The starting design is a nanobody modelled against the helices of a helicase-associated domain-containing protein from Prevotellaceae.

Target: MATVNETKWLTKYQQLKDYVEQHHQLPDKKKVENRGLLNWWKYNKKLAKLDKLSEEKLRMLQELSDSRIIKSDKKALFL

Starting nanobody: QLQLVETGGGLVKPGGSLRLSCVVSGFSVSIHAMAWVRQAPGKELEWVSSILPLFDEIYYEDSVKGRFTISTDNAKNTLYLQMSSLKPEDTAVYYCARVRLPEGEILYWGQGTQVTVSS

Predicted starting complex, target first:
Amino acid sequence: MATVNETKWLTKYQQLKDYVEQHHQLPDKKKVENRGLLNWWKYNKKLAKLDKLSEEKLRMLQELSDSRIIKSDKKALFL
Amino acid sequence: QLQLVETGGGLVKPGGSLRLSCVVSGFSVSIHAMAWVRQAPGKELEWVSSILPLFDEIYYEDSVKGRFTISTDNAKNTLYLQMSSLKPEDTAVYYCARVRLPEGEILYWGQGTQVTVSS
């Protein structure tokens, strides 16, 4: 069962997931319209550092992070 | 259940290199803050390096920057510390740990592996 806090977290997760699926990157910190999503990502990083995120949430964030396109990986393909 | 096993320590001359490995079972190294800490004889634990792979965070203590490299192999669930340009003051038991950052509180750690740097 989802609590109010779990529902708020899942809502933000879905918003960030939609952003990454559309743009293939995390929100750019230089754009004002991205502040809410970027701040939420940083909040979860803080909780992860403190070991205060559940394993389930950490795995959800990992799947989202893995869906990004990382330009450094393309350089490795020319070896 | 939760187990961290360090290997790769040994005796090496100054200027030498070693690679420490930490095989982890019971949790994923890729999504938790992990660290190498060390303890020299008669001294307190010293934080060496930390990594939080999910968020692309890597940190080093100033005295090891440029000489040590922390990394993970997520497929093998293994944490590494590549040490080069070793000095006698690096002599210590090295522990792999899951930690809280930034303060470095150790939540789980292994038995350690001895690194001895001497001529």

All structures and binding effects here come from computation, not measurement. Residues are numbered sequentially along each chain, not by an antibody scheme, and every substitution is in the binder.

In CDR1, Ser30 and Ile31 meet target Gln62. In CDR2, Leu54 and Phe55 lie against the helices, while Asp56 and Glu57 pair with basic target residues. CDR3 engages target Lys49, Leu50 and Asp51, where a helix gives way to a loop. This design is the first incumbent, the best so far against which a variant is judged.

## Variant 1: Glu57Phe

Predicted affinity falls sharply with Glu57Phe. Glu57 rests against target Lys45 and Lys49 and forms salt bridges with both. A phenyl ring cannot balance their positive charges, which probably explains why the variant has no reliable placement on the target.

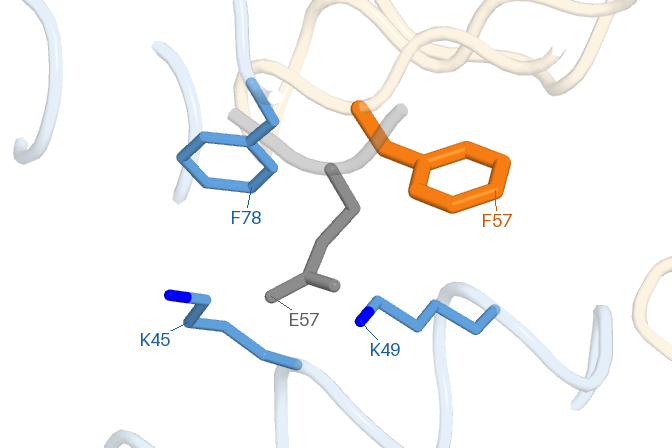
Glu57Phe near target Lys45, Lys49 and Phe78, with the old side chain gray, the new one orange and target residues blue. Throughout, dashed lines are the polar contacts of just the one model drawn; a bond that most other predictions lack is treated as absent in the text.

## Variant 2: Leu54Lys + Phe55Glu

Leu54Lys + Phe55Glu is strongly disfavored by the calculation. Leu54 covers target Leu61 and Gln62, and Phe55 covers target Trp41, Asn44, Lys45 and Ala48. No clear binding mode survives, plausibly because charged groups are costly to bury where nonpolar ones sat.

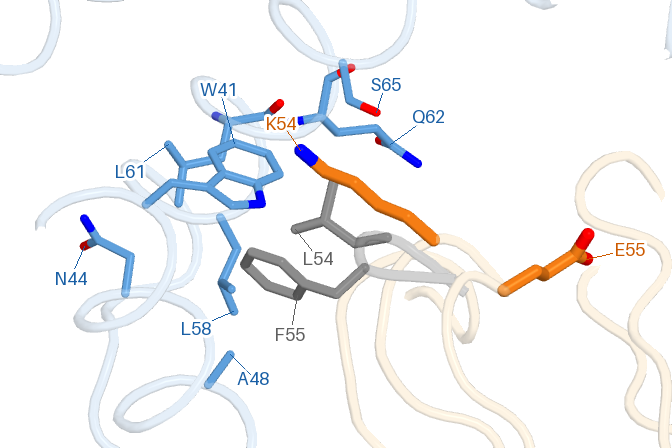
Leu54Lys + Phe55Glu overlaid on the incumbent's pose, near target Trp41, Asn44, Leu61 and Gln62.

## Variant 3: Ser28Pro + Leu101Pro

With Ser28Pro + Leu101Pro, the nanobody is predicted to bind far more weakly. Ser28 has no consistent partner, but Leu101 lies against target Lys49, their backbones joined by a hydrogen bond. Proline restricts the backbone and lacks an amide hydrogen, so either substitution could distort its loop. The resulting pose is uncertain.

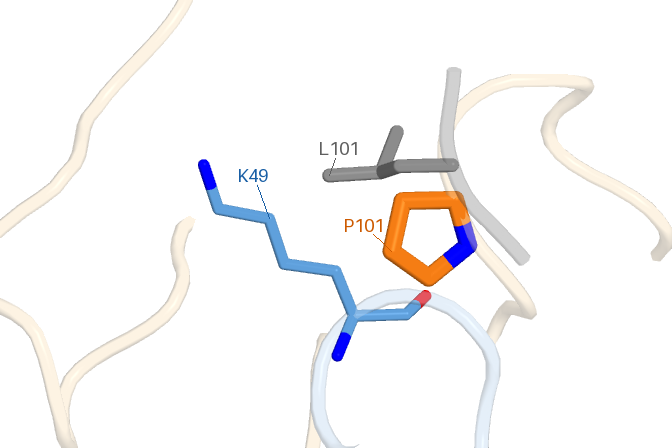
Leu101Pro beside target Lys49.

## Variant 4: Ser28Met + Leu101Asn

Ser28Met + Leu101Asn leaves predicted affinity about level, and the incumbent stays. Met28 only grazes target Arg59, and Asn101 brushes target Lys49 without the backbone hydrogen bond. Binder Asp56 and Arg98 lose their salt bridges, while Arg100 gains one to target Asp51 and His32 settles against target Glu55. These shifts may cancel, suggesting that the prolines cost more than a single hydrogen bond.

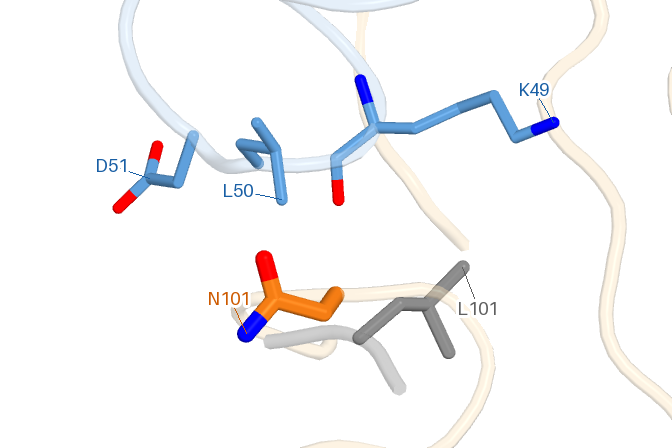
Leu101Asn near target Lys49, Leu50 and Asp51, with the old binder overlaid on the new pose.

## Variant 5: Ile31Thr + Ala33Trp

Ile31Thr + Ala33Trp is computed to be highly unfavorable. Ile31 contacts target Leu58 and Gln62, whereas Ala33 makes no lasting contact. Threonine offers less nonpolar surface, and tryptophan may not fit in alanine's space, but without a dependable pose their effects cannot be separated.

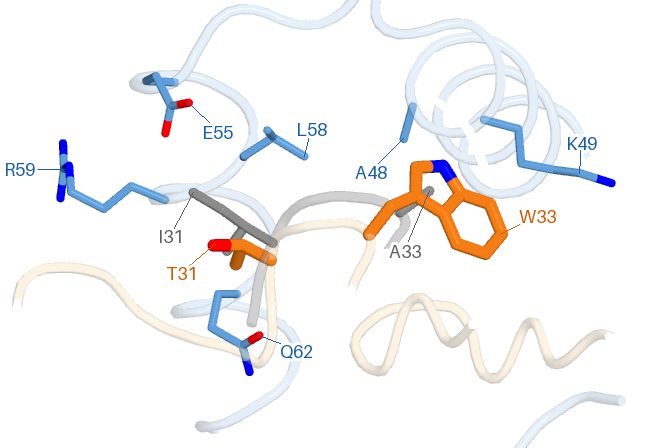
Ile31Thr + Ala33Trp with target Ala48, Lys49, Leu58 and Gln62.

## Variant 6: Tyr59Ala + Arg100Leu

Predicted affinity rises with Tyr59Ala + Arg100Leu, and both substitutions enter the incumbent. Ala59 gives up tyrosine's hydrogen bond to target Lys49, and binder Glu57 stops packing against that lysine but keeps its salt bridge. Leu100 loses arginine's hydrogen bond to the backbone of target Leu50, yet now lies against both Leu50 and Asp51. Pairing two leucines may be worth more than the lost polar contacts, though neither substitution is tested alone.

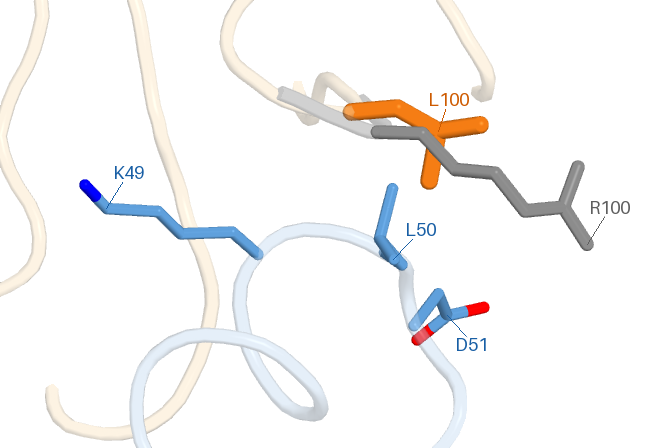
Arg100Leu beside target Lys49, Leu50 and Asp51.

## Variant 7: Leu52Val

The calculation disfavors Leu52Val. In the incumbent, Leu52 of CDR2 touches target Lys49, and valine does too. The contacts therefore do not explain the loss, and leucine stays.

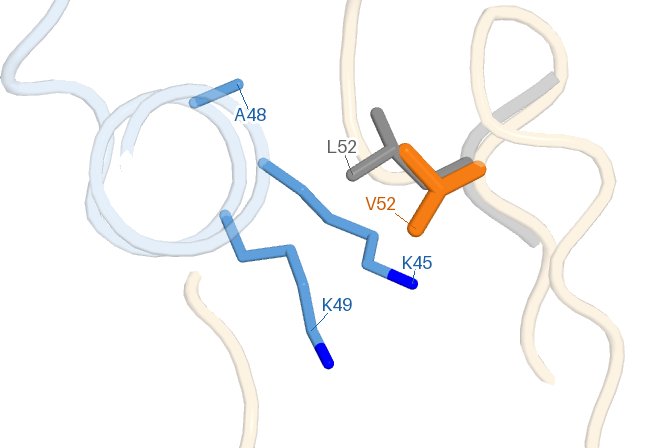
Leu52Val near target Lys45, Ala48 and Lys49.

## Variant 8: Leu101Phe + Glu103Ser

Leu101Phe + Glu103Ser is predicted to bind much more weakly. Leu101 holds target Lys49, while Glu103 has no regular partner on the target. A rigid ring might crowd the lysine, or losing a negative charge might reduce attraction to this basic site. The modelled complex is too uncertain to say which.

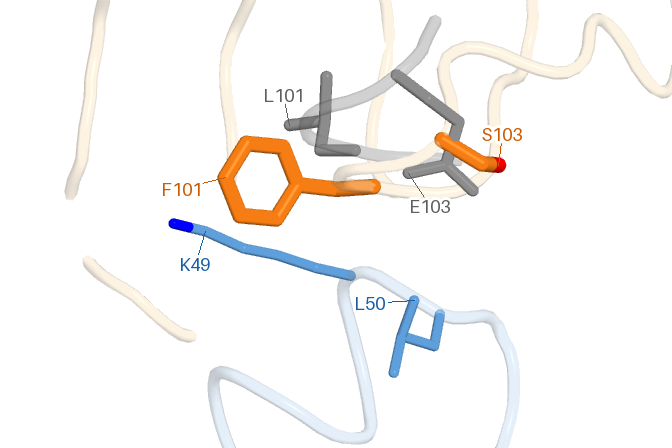
Leu101Phe + Glu103Ser overlaid on the incumbent's pose, near target Lys49 and Leu50.

## Variant 9: Leu54Gln + Glu57Asp

For Leu54Gln + Glu57Asp, predicted affinity falls steeply. Glutamine puts a polar amide where leucine met target Leu61, and aspartate shortens the acid that reaches target Lys45 and Lys49. Either could account for the lack of a convincing pose.

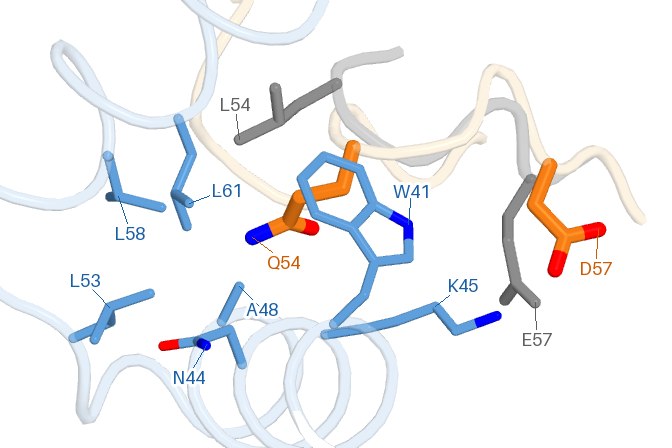
Leu54Gln + Glu57Asp overlaid on the incumbent's pose, near target Trp41, Lys45, Leu58 and Leu61.

## Variant 10: Glu57Trp

Glu57Trp is heavily disfavored by the calculation. It removes the carboxylate that bridges target Lys45 and Lys49, and the nanobody finds no settled position. Two aromatic replacements now give the same result, suggesting that this site needs negative charge more than surface area.

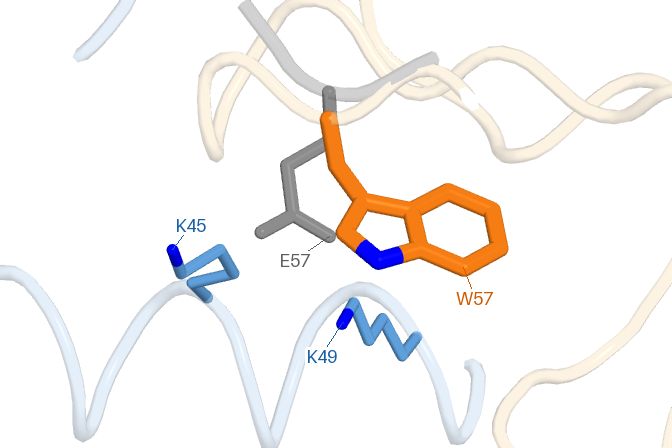
Glu57Trp overlaid on the incumbent's pose, beside target Lys45 and Lys49.

## Variant 11: Leu100Gly + Leu107Val

The pair Leu100Gly + Leu107Val is computed to be very unfavorable. Both leucines lean on target Asp51, and Leu100 also covers target Leu50. Trimming them removes packing surface and glycine may loosen CDR3, a plausible reason that no well-defined complex emerges.

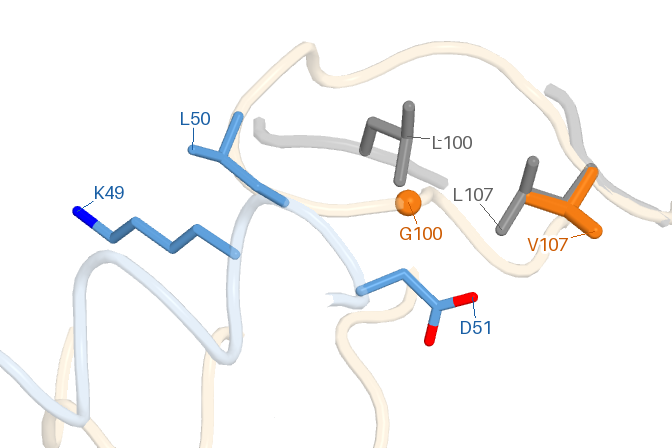
Leu100Gly + Leu107Val overlaid on the incumbent's pose, near target Lys49, Leu50 and Asp51.

## Variant 12: Phe55Gln + Arg98Lys

Phe55Gln + Arg98Lys brings a large fall in predicted affinity. Glutamine removes the ring beside target Trp41. Lysine keeps the charge that pairs with target Asp51, but lacks arginine's broad hydrogen-bonding group. With the pose unresolved, either change may be responsible.

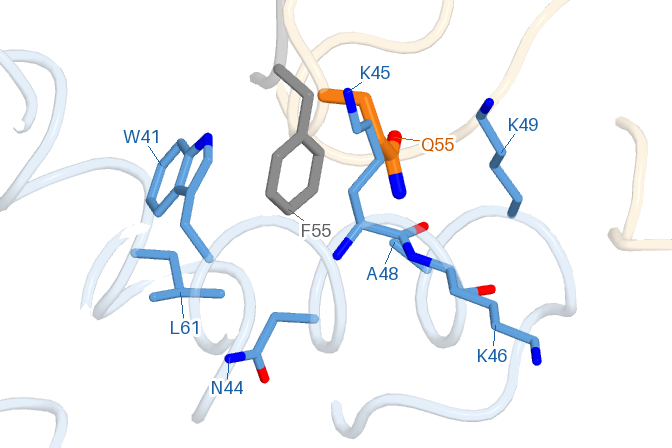
Phe55Gln overlaid on the incumbent's pose, among target Trp41, Asn44, Lys45 and Ala48.

## Variant 13: Phe55His + Glu57Asp

A nanobody carrying Phe55His + Glu57Asp is predicted to bind far more weakly. Histidine is smaller and more polar than phenylalanine, so it may suit target Trp41 and Ala48 poorly. The shorter acid facing the target lysines could also contribute, and there is no trustworthy pose to distinguish them.

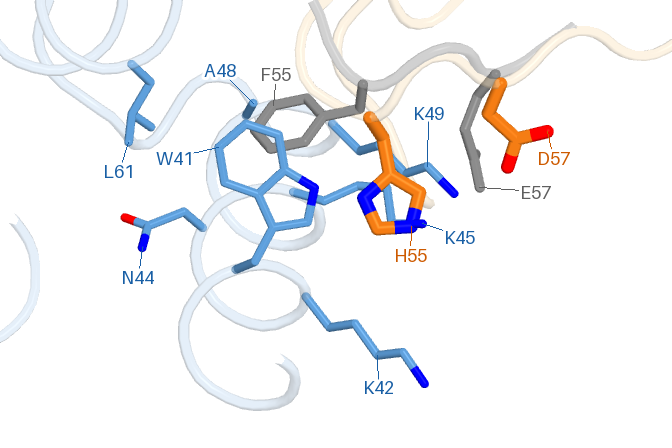
Phe55His + Glu57Asp overlaid on the incumbent's pose, near target Trp41, Lys45, Ala48 and Lys49.

## Variant 14: Ile31Thr

Ile31Thr is favored by the calculation and joins the incumbent. Threonine touches target Leu58 and Gln62 just as isoleucine does. Elsewhere, binder Glu57 regains its packing against target Lys49 while Leu52 loses it, so the contacts offer no clear cause. The result does point to Ala33Trp as the likelier problem in variant 5, although the background differs.

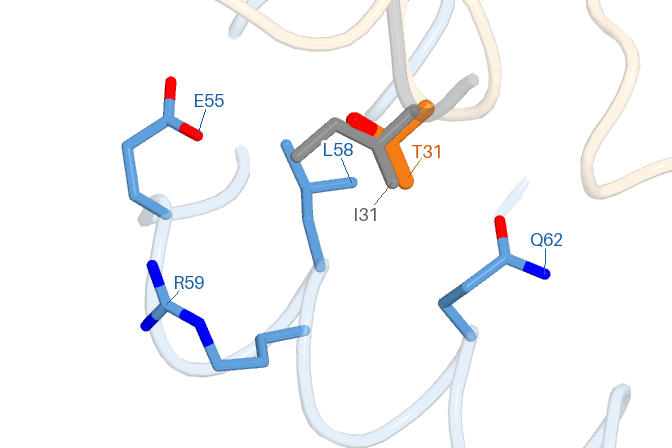
Ile31Thr with target Glu55, Leu58, Arg59 and Gln62.

## Variant 15: His32Asp + Leu54Tyr

His32Asp + Leu54Tyr is computed to be strongly unfavorable. In the incumbent, His32 hydrogen-bonds to target Glu55 and touches target Leu58. Aspartate would face a like charge there, and tyrosine may be too bulky for leucine's place against target Leu61. Both ideas remain tentative, since the variant cannot be placed reliably.

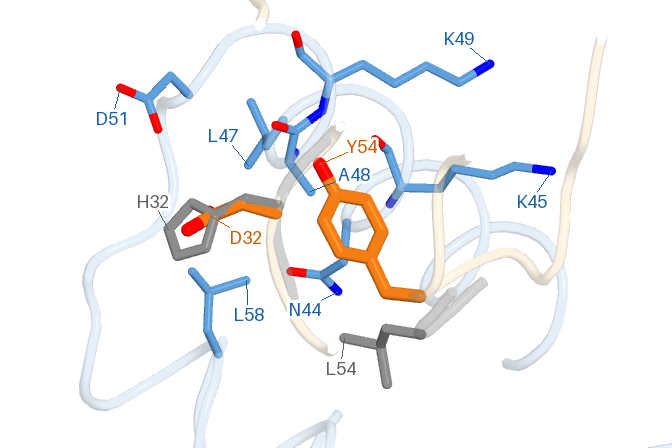
His32Asp + Leu54Tyr overlaid on the incumbent's pose, near target Asn44, Ala48, Asp51 and Leu58.

## Variant 16: Thr31Trp + Glu57Asp

Thr31Trp + Glu57Asp is predicted to bind more tightly and becomes the incumbent. Trp31 keeps threonine's contacts with target Leu58 and Gln62, extends along that helix to Glu55 and Arg59, and adds a hydrogen bond to Gln62. Asp57 still touches target Lys45 but forms a salt bridge only with Lys49.

Binder His32 loses its bond to target Glu55, Phe55 leaves target Ala48, and Leu107 leaves target Asp51. The broad indole ring plausibly outweighs these losses, though the gain belongs to the pair. Because Asp57 is tolerated here, its partner substitutions become the stronger suspects in variants 9 and 13.

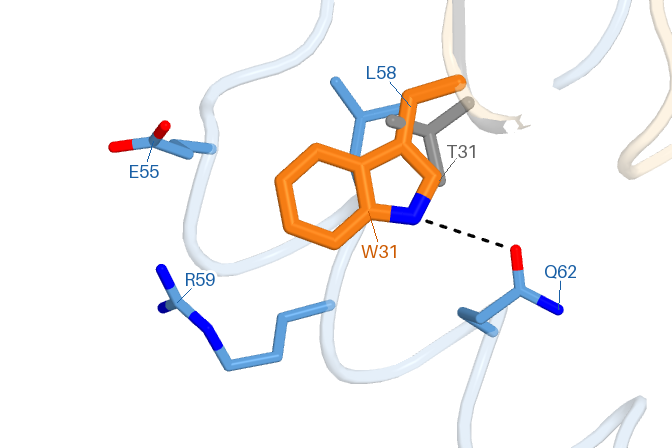
Thr31Trp with target Glu55, Leu58, Arg59 and Gln62.

## Variant 17: Phe55Tyr + Arg98Tyr

With Phe55Tyr + Arg98Tyr, predicted affinity falls a long way. Tyr55 adds a hydroxyl to the ring lying against target Trp41, Asn44 and Lys45, and Tyr98 cannot replace arginine's salt bridge to target Asp51. Either might explain why the binding mode becomes uncertain.

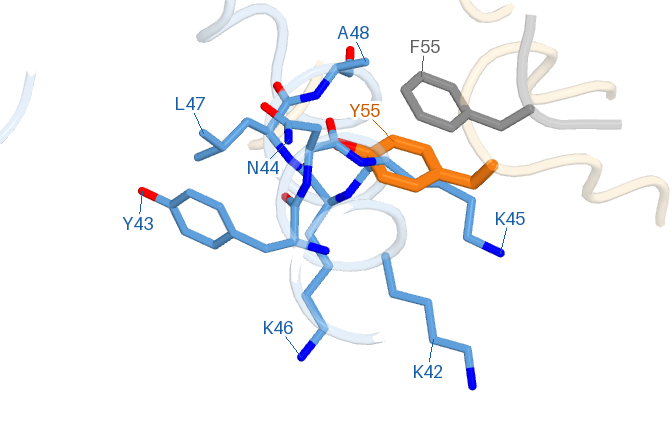
Phe55Tyr overlaid on the incumbent's pose, near target Asn44, Lys45 and Ala48.

## Variant 18: His32Asn

The calculation strongly disfavors His32Asn. In this incumbent, His32 hydrogen-bonds to target Asp51. Asparagine can also donate hydrogen bonds, yet no dependable pose results, suggesting that the reach or shape of the imidazole ring matters.

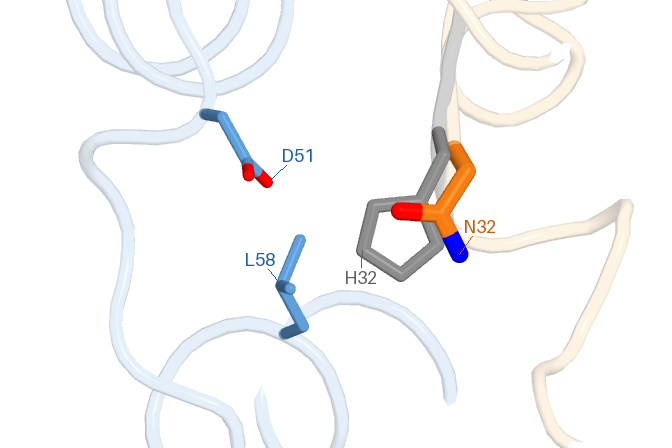
His32Asn overlaid on the incumbent's pose, near target Asp51 and Leu58.

## The resulting design

The best design is variant 16, which differs from the start by Ile31Trp + Glu57Asp + Tyr59Ala + Arg100Leu. It is predicted to bind far more tightly than the starting nanobody, although confidence in its modelled interface is only moderate.

Final nanobody: QLQLVETGGGLVKPGGSLRLSCVVSGFSVSWHAMAWVRQAPGKELEWVSSILPLFDDIAYEDSVKGRFTISTDNAKNTLYLQMSSLKPEDTAVYYCARVLLPEGEILYWGQGTQVTVSS

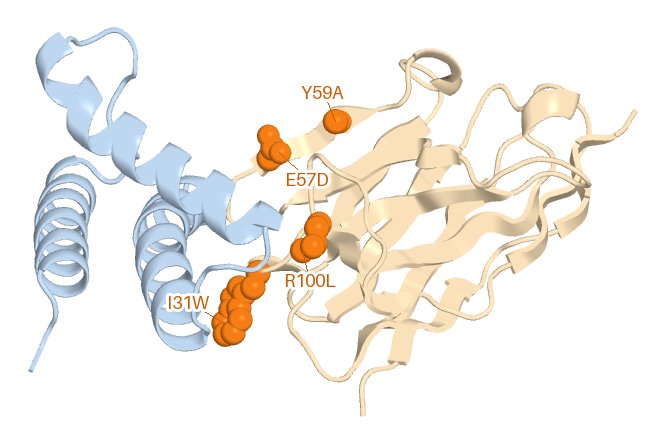
The whole final complex, with the target pale blue, the binder pale orange and side chains that differ from the start as orange spheres.

## What this target wants

The predictions favor nonpolar packing along the target's helices, supported by complementary charges. The preferred binder has a broad aromatic at position 31 over target Leu58 and Gln62, Leu54 against target Leu61, Phe55 against target Trp41, and Leu100 against target Leu50. Most of this evidence comes from paired substitutions, so individual contributions are inferred.

Among polar contacts, the calculation favors an acid at binder position 57 facing target Lys45 and Lys49, and histidine at 32 near target Asp51. The best design also retains salt bridges from Arg98 to target Asp51 and from Asp56 to target Arg68, with hydrogen bonds from Ser30 to target Gln62 and between the backbones of Leu101 and target Lys49.

Single substitutions in the binder argue against aromatics at 57, asparagine at 32 and valine at 52. Less directly, the predictions also disfavor polar replacements at 54 and 55, bulk at 33, replacing Arg98, prolines at 28 and 101, and trimming the leucines at 100 and 107.